Target, a DUF4468 domain-containing protein from Vibrionaceae (possibly a single domain of it): MKFYLIFFLVFLSGCGTTAMNYQAKSMSISEAYDVMDEMVMTQHSNWKPDYFVITDKYLGWDYGSKSSGTVNAVAYNNVVFGSSSSTTKKVGERVYFYKINGVQLYDWKRKFKQWYIVSLTDENGKVIKHVLYTRSLSNAQKTVDALNVILSDRLGIK

Starting design, a 64-residue minibinder: SIYGLPDFDRAEYQRLRRRLRAEIRAGLARRFPGLSARELEQNTERSISARYFERWLRRELRRQ

Structure prediction before any mutation:
Amino acid sequence: MKFYLIFFLVFLSGCGTTAMNYQAKSMSISEAYDVMDEMVMTQHSNWKPDYFVITDKYLGWDYGSKSSGTVNAVAYNNVVFGSSSSTTKKVGERVYFYKINGVQLYDWKRKFKQWYIVSLTDENGKVIKHVLYTRSLSNAQKTVDALNVILSDRLGIK
Amino acid sequence: SIYGLPDFDRAEYQRLRRRLRAEIRAGLARRFPGLSARELEQNTERSISARYFERWLRRELRRQ
């Protein structure tokens, strides 16, 4: 019984993501577009698309023939090895504004590093798309700000 | 230099910018074939902003 409790606690600590409270700040719609292009297109190559579009009806990502996958760093006998696994080639993805209910900022602790994730959520709070992975809290917060401005404009919410 | 890039004559700078713009526009039109003319233009111009153009130009100069 006791070792099951210890095992369970270790398993839970491995998740590493926590929703964060953040009150979005205002900006102009033009500034919001520029922020989104900058943040999406300058993130780490693991997550950066080839093209990102903002349309009247959707946000769009095109990954071309770029492999999507996780970069893993493992240590064997005091030697650190990096590997990547890629099993799925994403061509593109569209998220229509009418399906989006909110923007959520997450704290993501990964392999002794602090990451932040900005995500779009549906009406049930389920994540539709991770829009940004960044090590910069200010960049993540700015992305939340920009997304809220764009969503308010597209959905008619003030 | 403009935007912290190496000095070019004006013609070479404009040629490279036109080439990049055409490549981005064609890529967007192919990959997002439902874009209106306004949406295609707006997304092309954002993609060739000085920061994206600078990065592309540095890669292009390495190849030449």

The site combined a strand surface, including target Y51, V53 and D62, with a loop carrying target T55 and D56 and a helical stretch from target Y33 to T42. The binder covered it with two helices and their connecting loop. Every structure and outcome here came from prediction, and no binding was measured.

## Variant 1: R31F

R31F, in the binder's first helix, was predicted to be damaging. The arginine had rested against target Y51 and D62 and formed a salt bridge with the latter. Phenylalanine kept both neighbours but had no charge to offer the aspartate, which probably contributed to the setback.

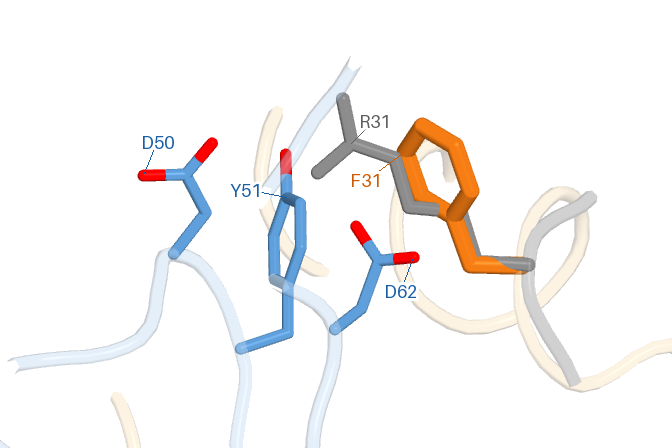
R31F beside target D50, Y51 and D62, with the old side chain gray, the new one orange and target residues blue. Here and below, any dashes link polar atoms that lie close in one sampled model; the description keeps to bonds found in a majority of the models.

## Variant 2: R31M

Methionine at the same position, R31M, was predicted to be strongly damaging. It too lay against target Y51 and D62 without a salt bridge, suggesting that a long, flexible chain was not enough. The contacts did not explain why it fared worse than phenylalanine.

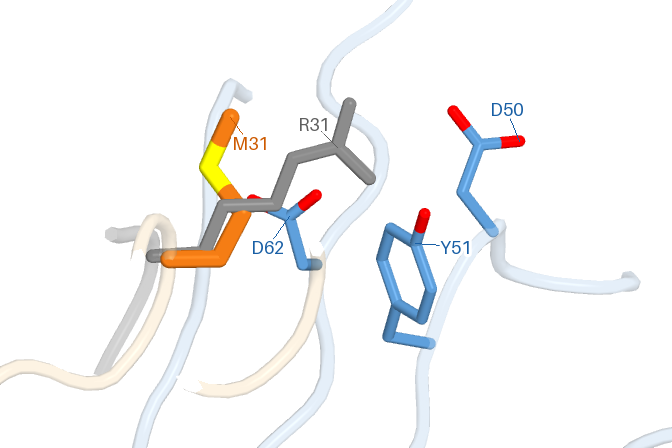
R31M with target D50, Y51 and D62.

## Variant 3: F32Q and P33E

Together, the loop substitutions F32Q and P33E were predicted to be severely damaging. Binder F32 had covered target V53, G60, W61 and D62, while P33 only grazed target R94. The variant could not be placed reliably. Losing the hydrophobic ring was a plausible cause, though removing proline may also have loosened the loop.

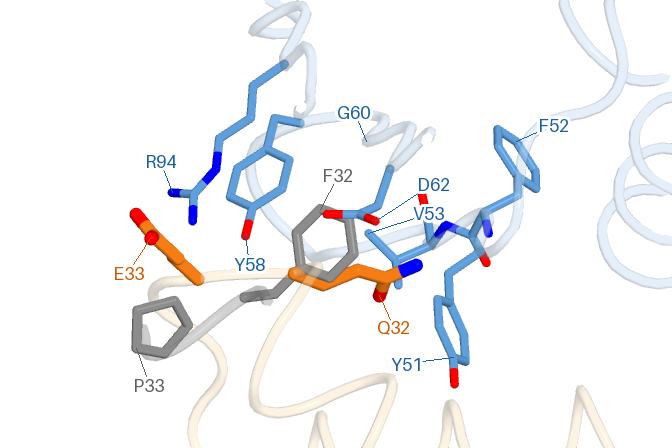
F32Q and P33E laid onto the earlier pose, near target V53, G60, D62 and R94.

## Variant 4: L35W

The prediction for L35W was also strongly damaging. This loop leucine had sat against target T55, and with tryptophan no dependable binding arrangement emerged. The indole ring may have been too bulky for the space.

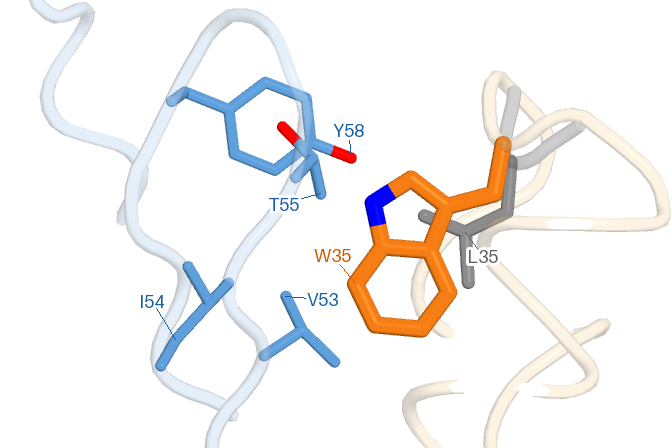
L35W overlaid on the earlier pose, with target V53, I54, T55 and Y58.

## Variant 5: N43M

In the second helix, N43M was predicted to be highly damaging. Asparagine had touched target V53 and hydrogen-bonded to the backbone of target I54. Methionine left the binder's placement uncertain, perhaps because it lacked the amide that paired with the strand.

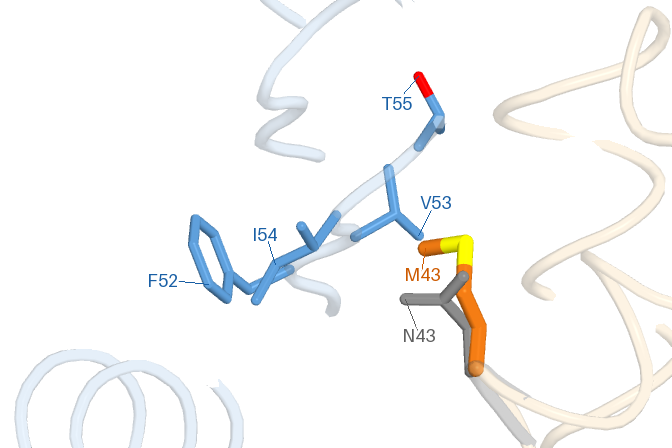
N43M on the earlier pose, beside target F52, V53, I54 and T55.

## Variant 6: R38A

Trimming a second-helix arginine with R38A was predicted to be damaging. The salt bridge to target D56 disappeared, and alanine made no lasting contact in its place. Binder R46 also stopped packing against target I54. The charge pair probably helped hold this end of the helix.

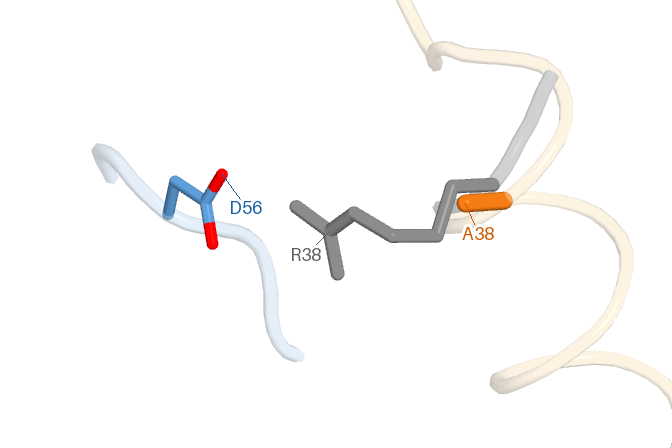
R38A and target D56.

## Variant 7: G4D and R31F

Combining G4D with R31F was predicted to be tolerated, about level with the starting design, which remained the running best. Binder F31 again met target Y51 and D62 without a salt bridge. Since R31F alone had been damaging, G4D apparently compensated. How was unclear, as neither residue at this loop position made steady contact with the target.

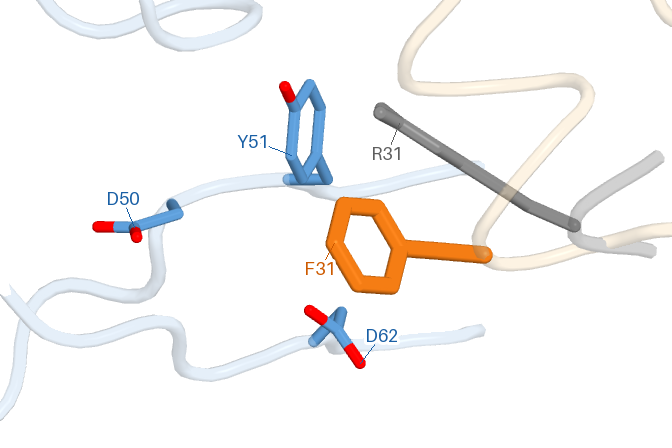
R31F in the double variant, with target D50, Y51 and D62.

## Variant 8: R58K

The conservative substitution R58K was predicted to be advantageous and was carried forward in the new running best. Neither arginine nor lysine at this second-helix position held a steady contact with the target, so direct interactions did not account for the gain.

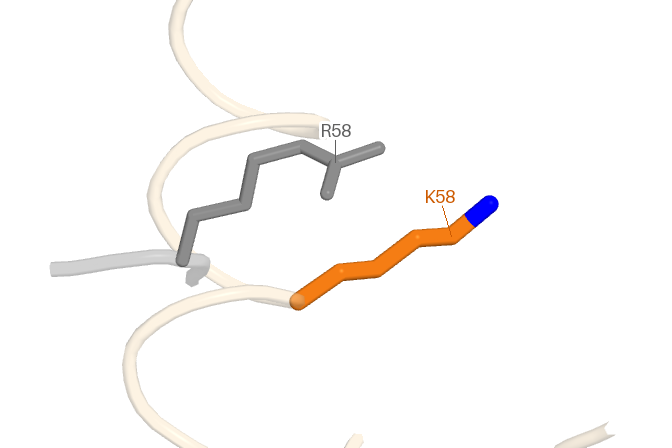
R58K with the old binder laid onto the new pose and no target residue close enough to draw.

## Variant 9: N43S and Y52K

Added to the R58K design, N43S and Y52K were predicted to be strongly damaging. Serine lost the backbone hydrogen bond to target I54 and scarcely reached target V53. Farther along the second helix, binder Y52 had contacted target E38, M41 and T42, whereas lysine kept only M41. Binder R46 gained a backbone hydrogen bond to target I54, evidently too little to compensate. Either substitution could have been responsible.

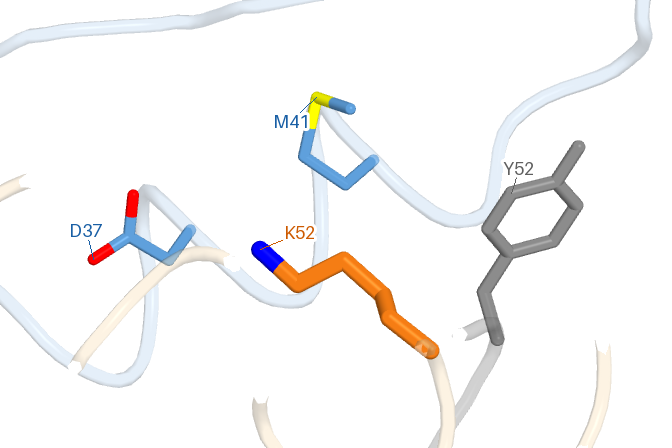
Y52K near target D37 and M41, with the old binder laid onto the new pose.

## Variant 10: R31K

R31K preserved the positive charge but was predicted to be damaging. Lysine retained the packing against target Y51 and D62 and even the salt bridge. Elsewhere, binder Y52 left target T42, and binder R51 replaced R55 as the partner of target E38. Charge alone seemed insufficient at position 31, where arginine's flat guanidinium group may have fitted better.

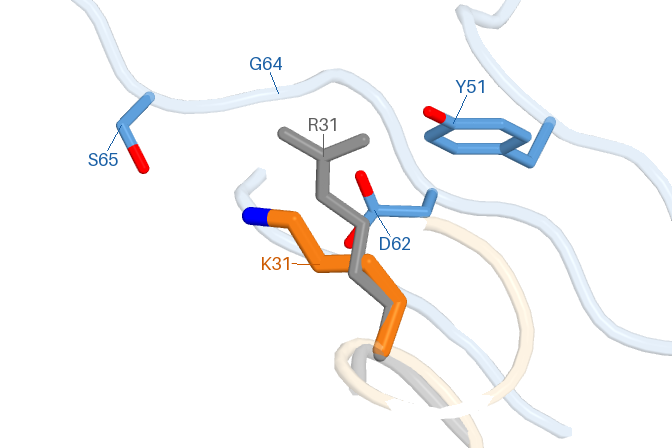
R31K among target Y51, D62, G64 and S65.

## Variant 11: R31F

Repeated on the R58K background, R31F was predicted to be damaging. As in the first variant, the ring touched target Y51 and D62 but gave up the salt bridge, and G4D was not there to offset the change.

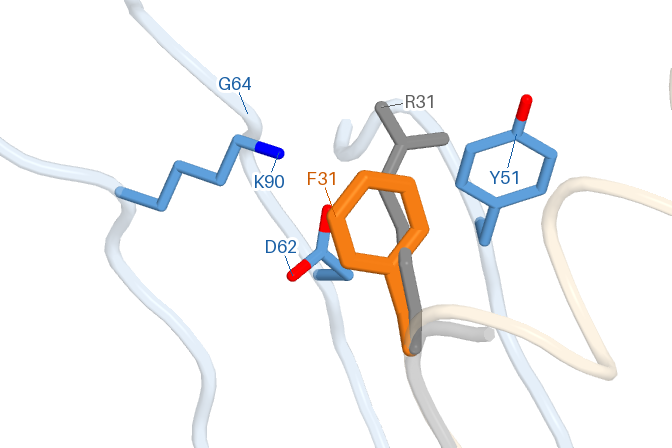
R31F with target Y51, D62, G64 and K90.

## Variant 12: F32L

F32L was predicted to be severely damaging. Phenylalanine had spanned target V53, G60, W61 and D62, but with leucine the binder found no reliable position. This single substitution suggested that the patch needed the breadth of an aromatic ring as well as hydrophobicity.

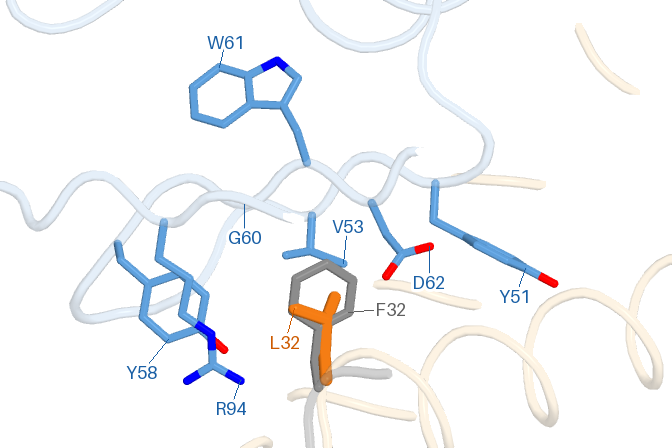
F32L placed on the earlier pose, near target V53, G60, W61 and D62.

## Variant 13: R38D

The charge reversal R38D was predicted to be highly damaging. Aspartate lost the salt bridge to target D56 and made no steady contact, while binder L35 came away from target T55. Repulsion between the two carboxylates could explain why the penalty was heavier than with alanine.

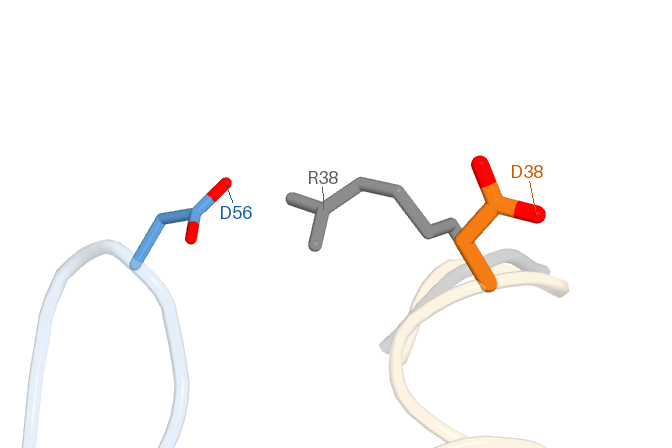
R38D and target D56.

## Variant 14: G27Q and E39V

G27Q with E39V gave a variant predicted to be damaging. In the first helix, glutamine leaned on target Y51, which glycine had hardly reached. In the second, valine kept the contact with target T55 but lost glutamate's hydrogen bond to the backbone of target D56. That bond may have been worth the nearby like charge, although the two substitutions were not separated.

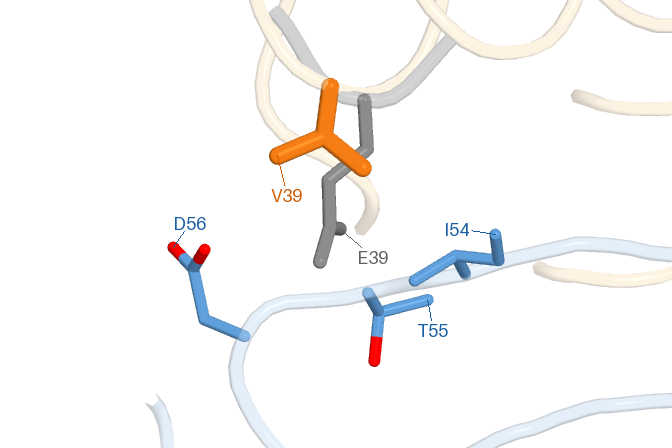
E39V beside target I54, T55 and D56, with the old binder laid onto the new pose.

## Variant 15: R31V and L35G

Shortening two side chains through R31V and L35G was predicted to be strongly damaging. Valine still touched target D62 but lost the salt bridge and target Y51, and glycine gave up target T55. The binder shifted, forming new contacts with target M41, T42 and D50. Weakening both sides of the F32 contact probably let it slide.

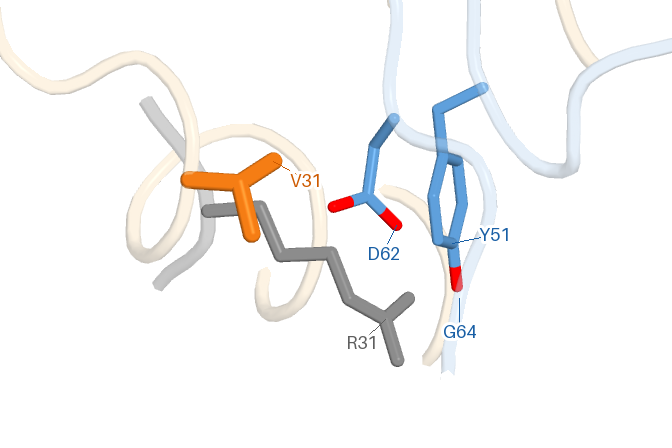
R31V with target Y51, D62 and G64.

## Variant 16: G27A and R55I

G27A and R55I together were predicted to be strongly advantageous, and both entered the running best. Alanine settled against target Y51, which glycine had only brushed, and binder I24 joined it. In the second helix, isoleucine gave up arginine's salt bridge to target E38 and made no steady contact. Binder S1 gained a backbone hydrogen bond to target E38 and binder A50 met target D37, while binder Y52 left target M41 and T42. Alanine may have steadied the first helix and isoleucine may have let the second resettle, but neither was tested alone.

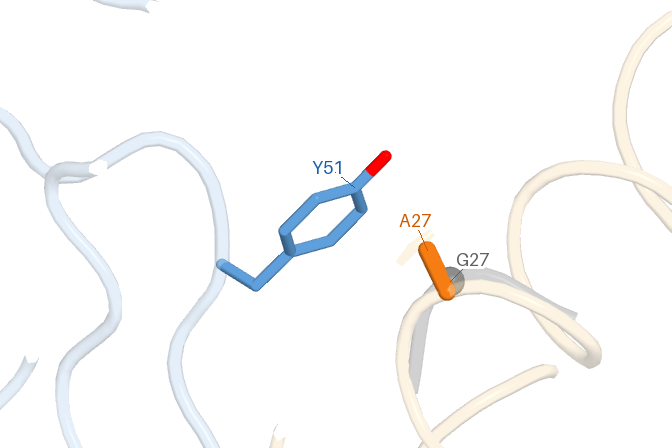
G27A beside target Y51.

## Variant 17: S47Q and F53W

On that new background, the second-helix pair S47Q and F53W was predicted to be severely damaging. Serine had grazed target D37 and F52, and glutamine hydrogen-bonded to the backbone of the latter. However, tryptophan lost phenylalanine's packing against target E38 and T42, and binder S1, A50 and E54 also lost contacts on the target helix. Those losses plausibly outweighed the new bond.

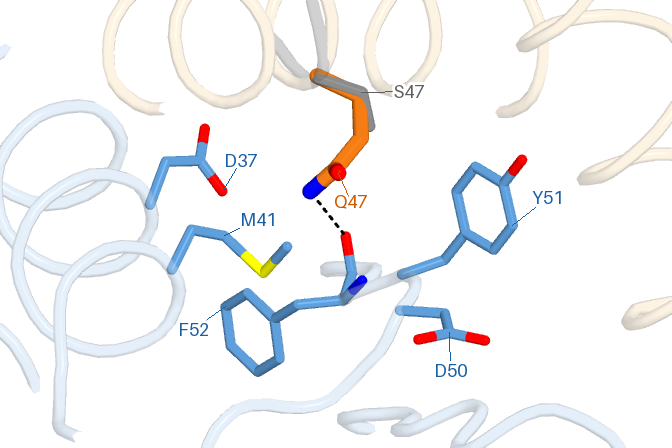
S47Q near target D37, M41, D50, Y51 and F52.

## What the predictions favored

The best design overall carried G27A, R55I and R58K, a combination predicted to be strongly advantageous over the start, with a confidently modelled interface.

Its sequence: SIYGLPDFDRAEYQRLRRRLRAEIRAALARRFPGLSARELEQNTERSISARYFEIWLKRELRRQ

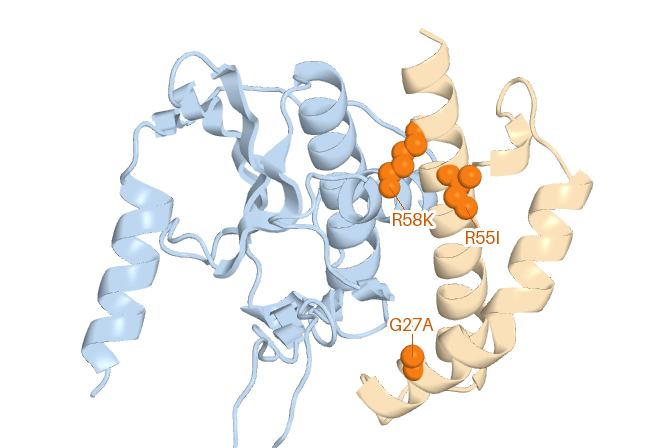
The final complex, with the target pale blue, the binder pale orange and side chains that differ from the start as orange spheres.

On the target's strands, the predictions favored phenylalanine at binder position 32, arginine at 31 to pair with target D62, and asparagine at 43 to bond to the backbone of target I54. Binder I24, A27 and L28 gathered around target Y51, although the benefit of A27 was seen only alongside I55. At the target's T55 and D56 loop, the preferred binder residues were a medium-sized hydrophobic L35, a positive R38 and, less certainly, a hydrogen-bonding E39.

Along the target helix, binder R46 paired with target D37, while binder A50, F53, E54 and L57 supplied packing; none of these was varied alone. Binder K58 was favored without any steady contact. The predictions argued against replacing binder F32 or R31 even with similar residues, putting a bulky ring at 35, facing target D56 with an acid at 38, or giving up the backbone hydrogen bond at 43.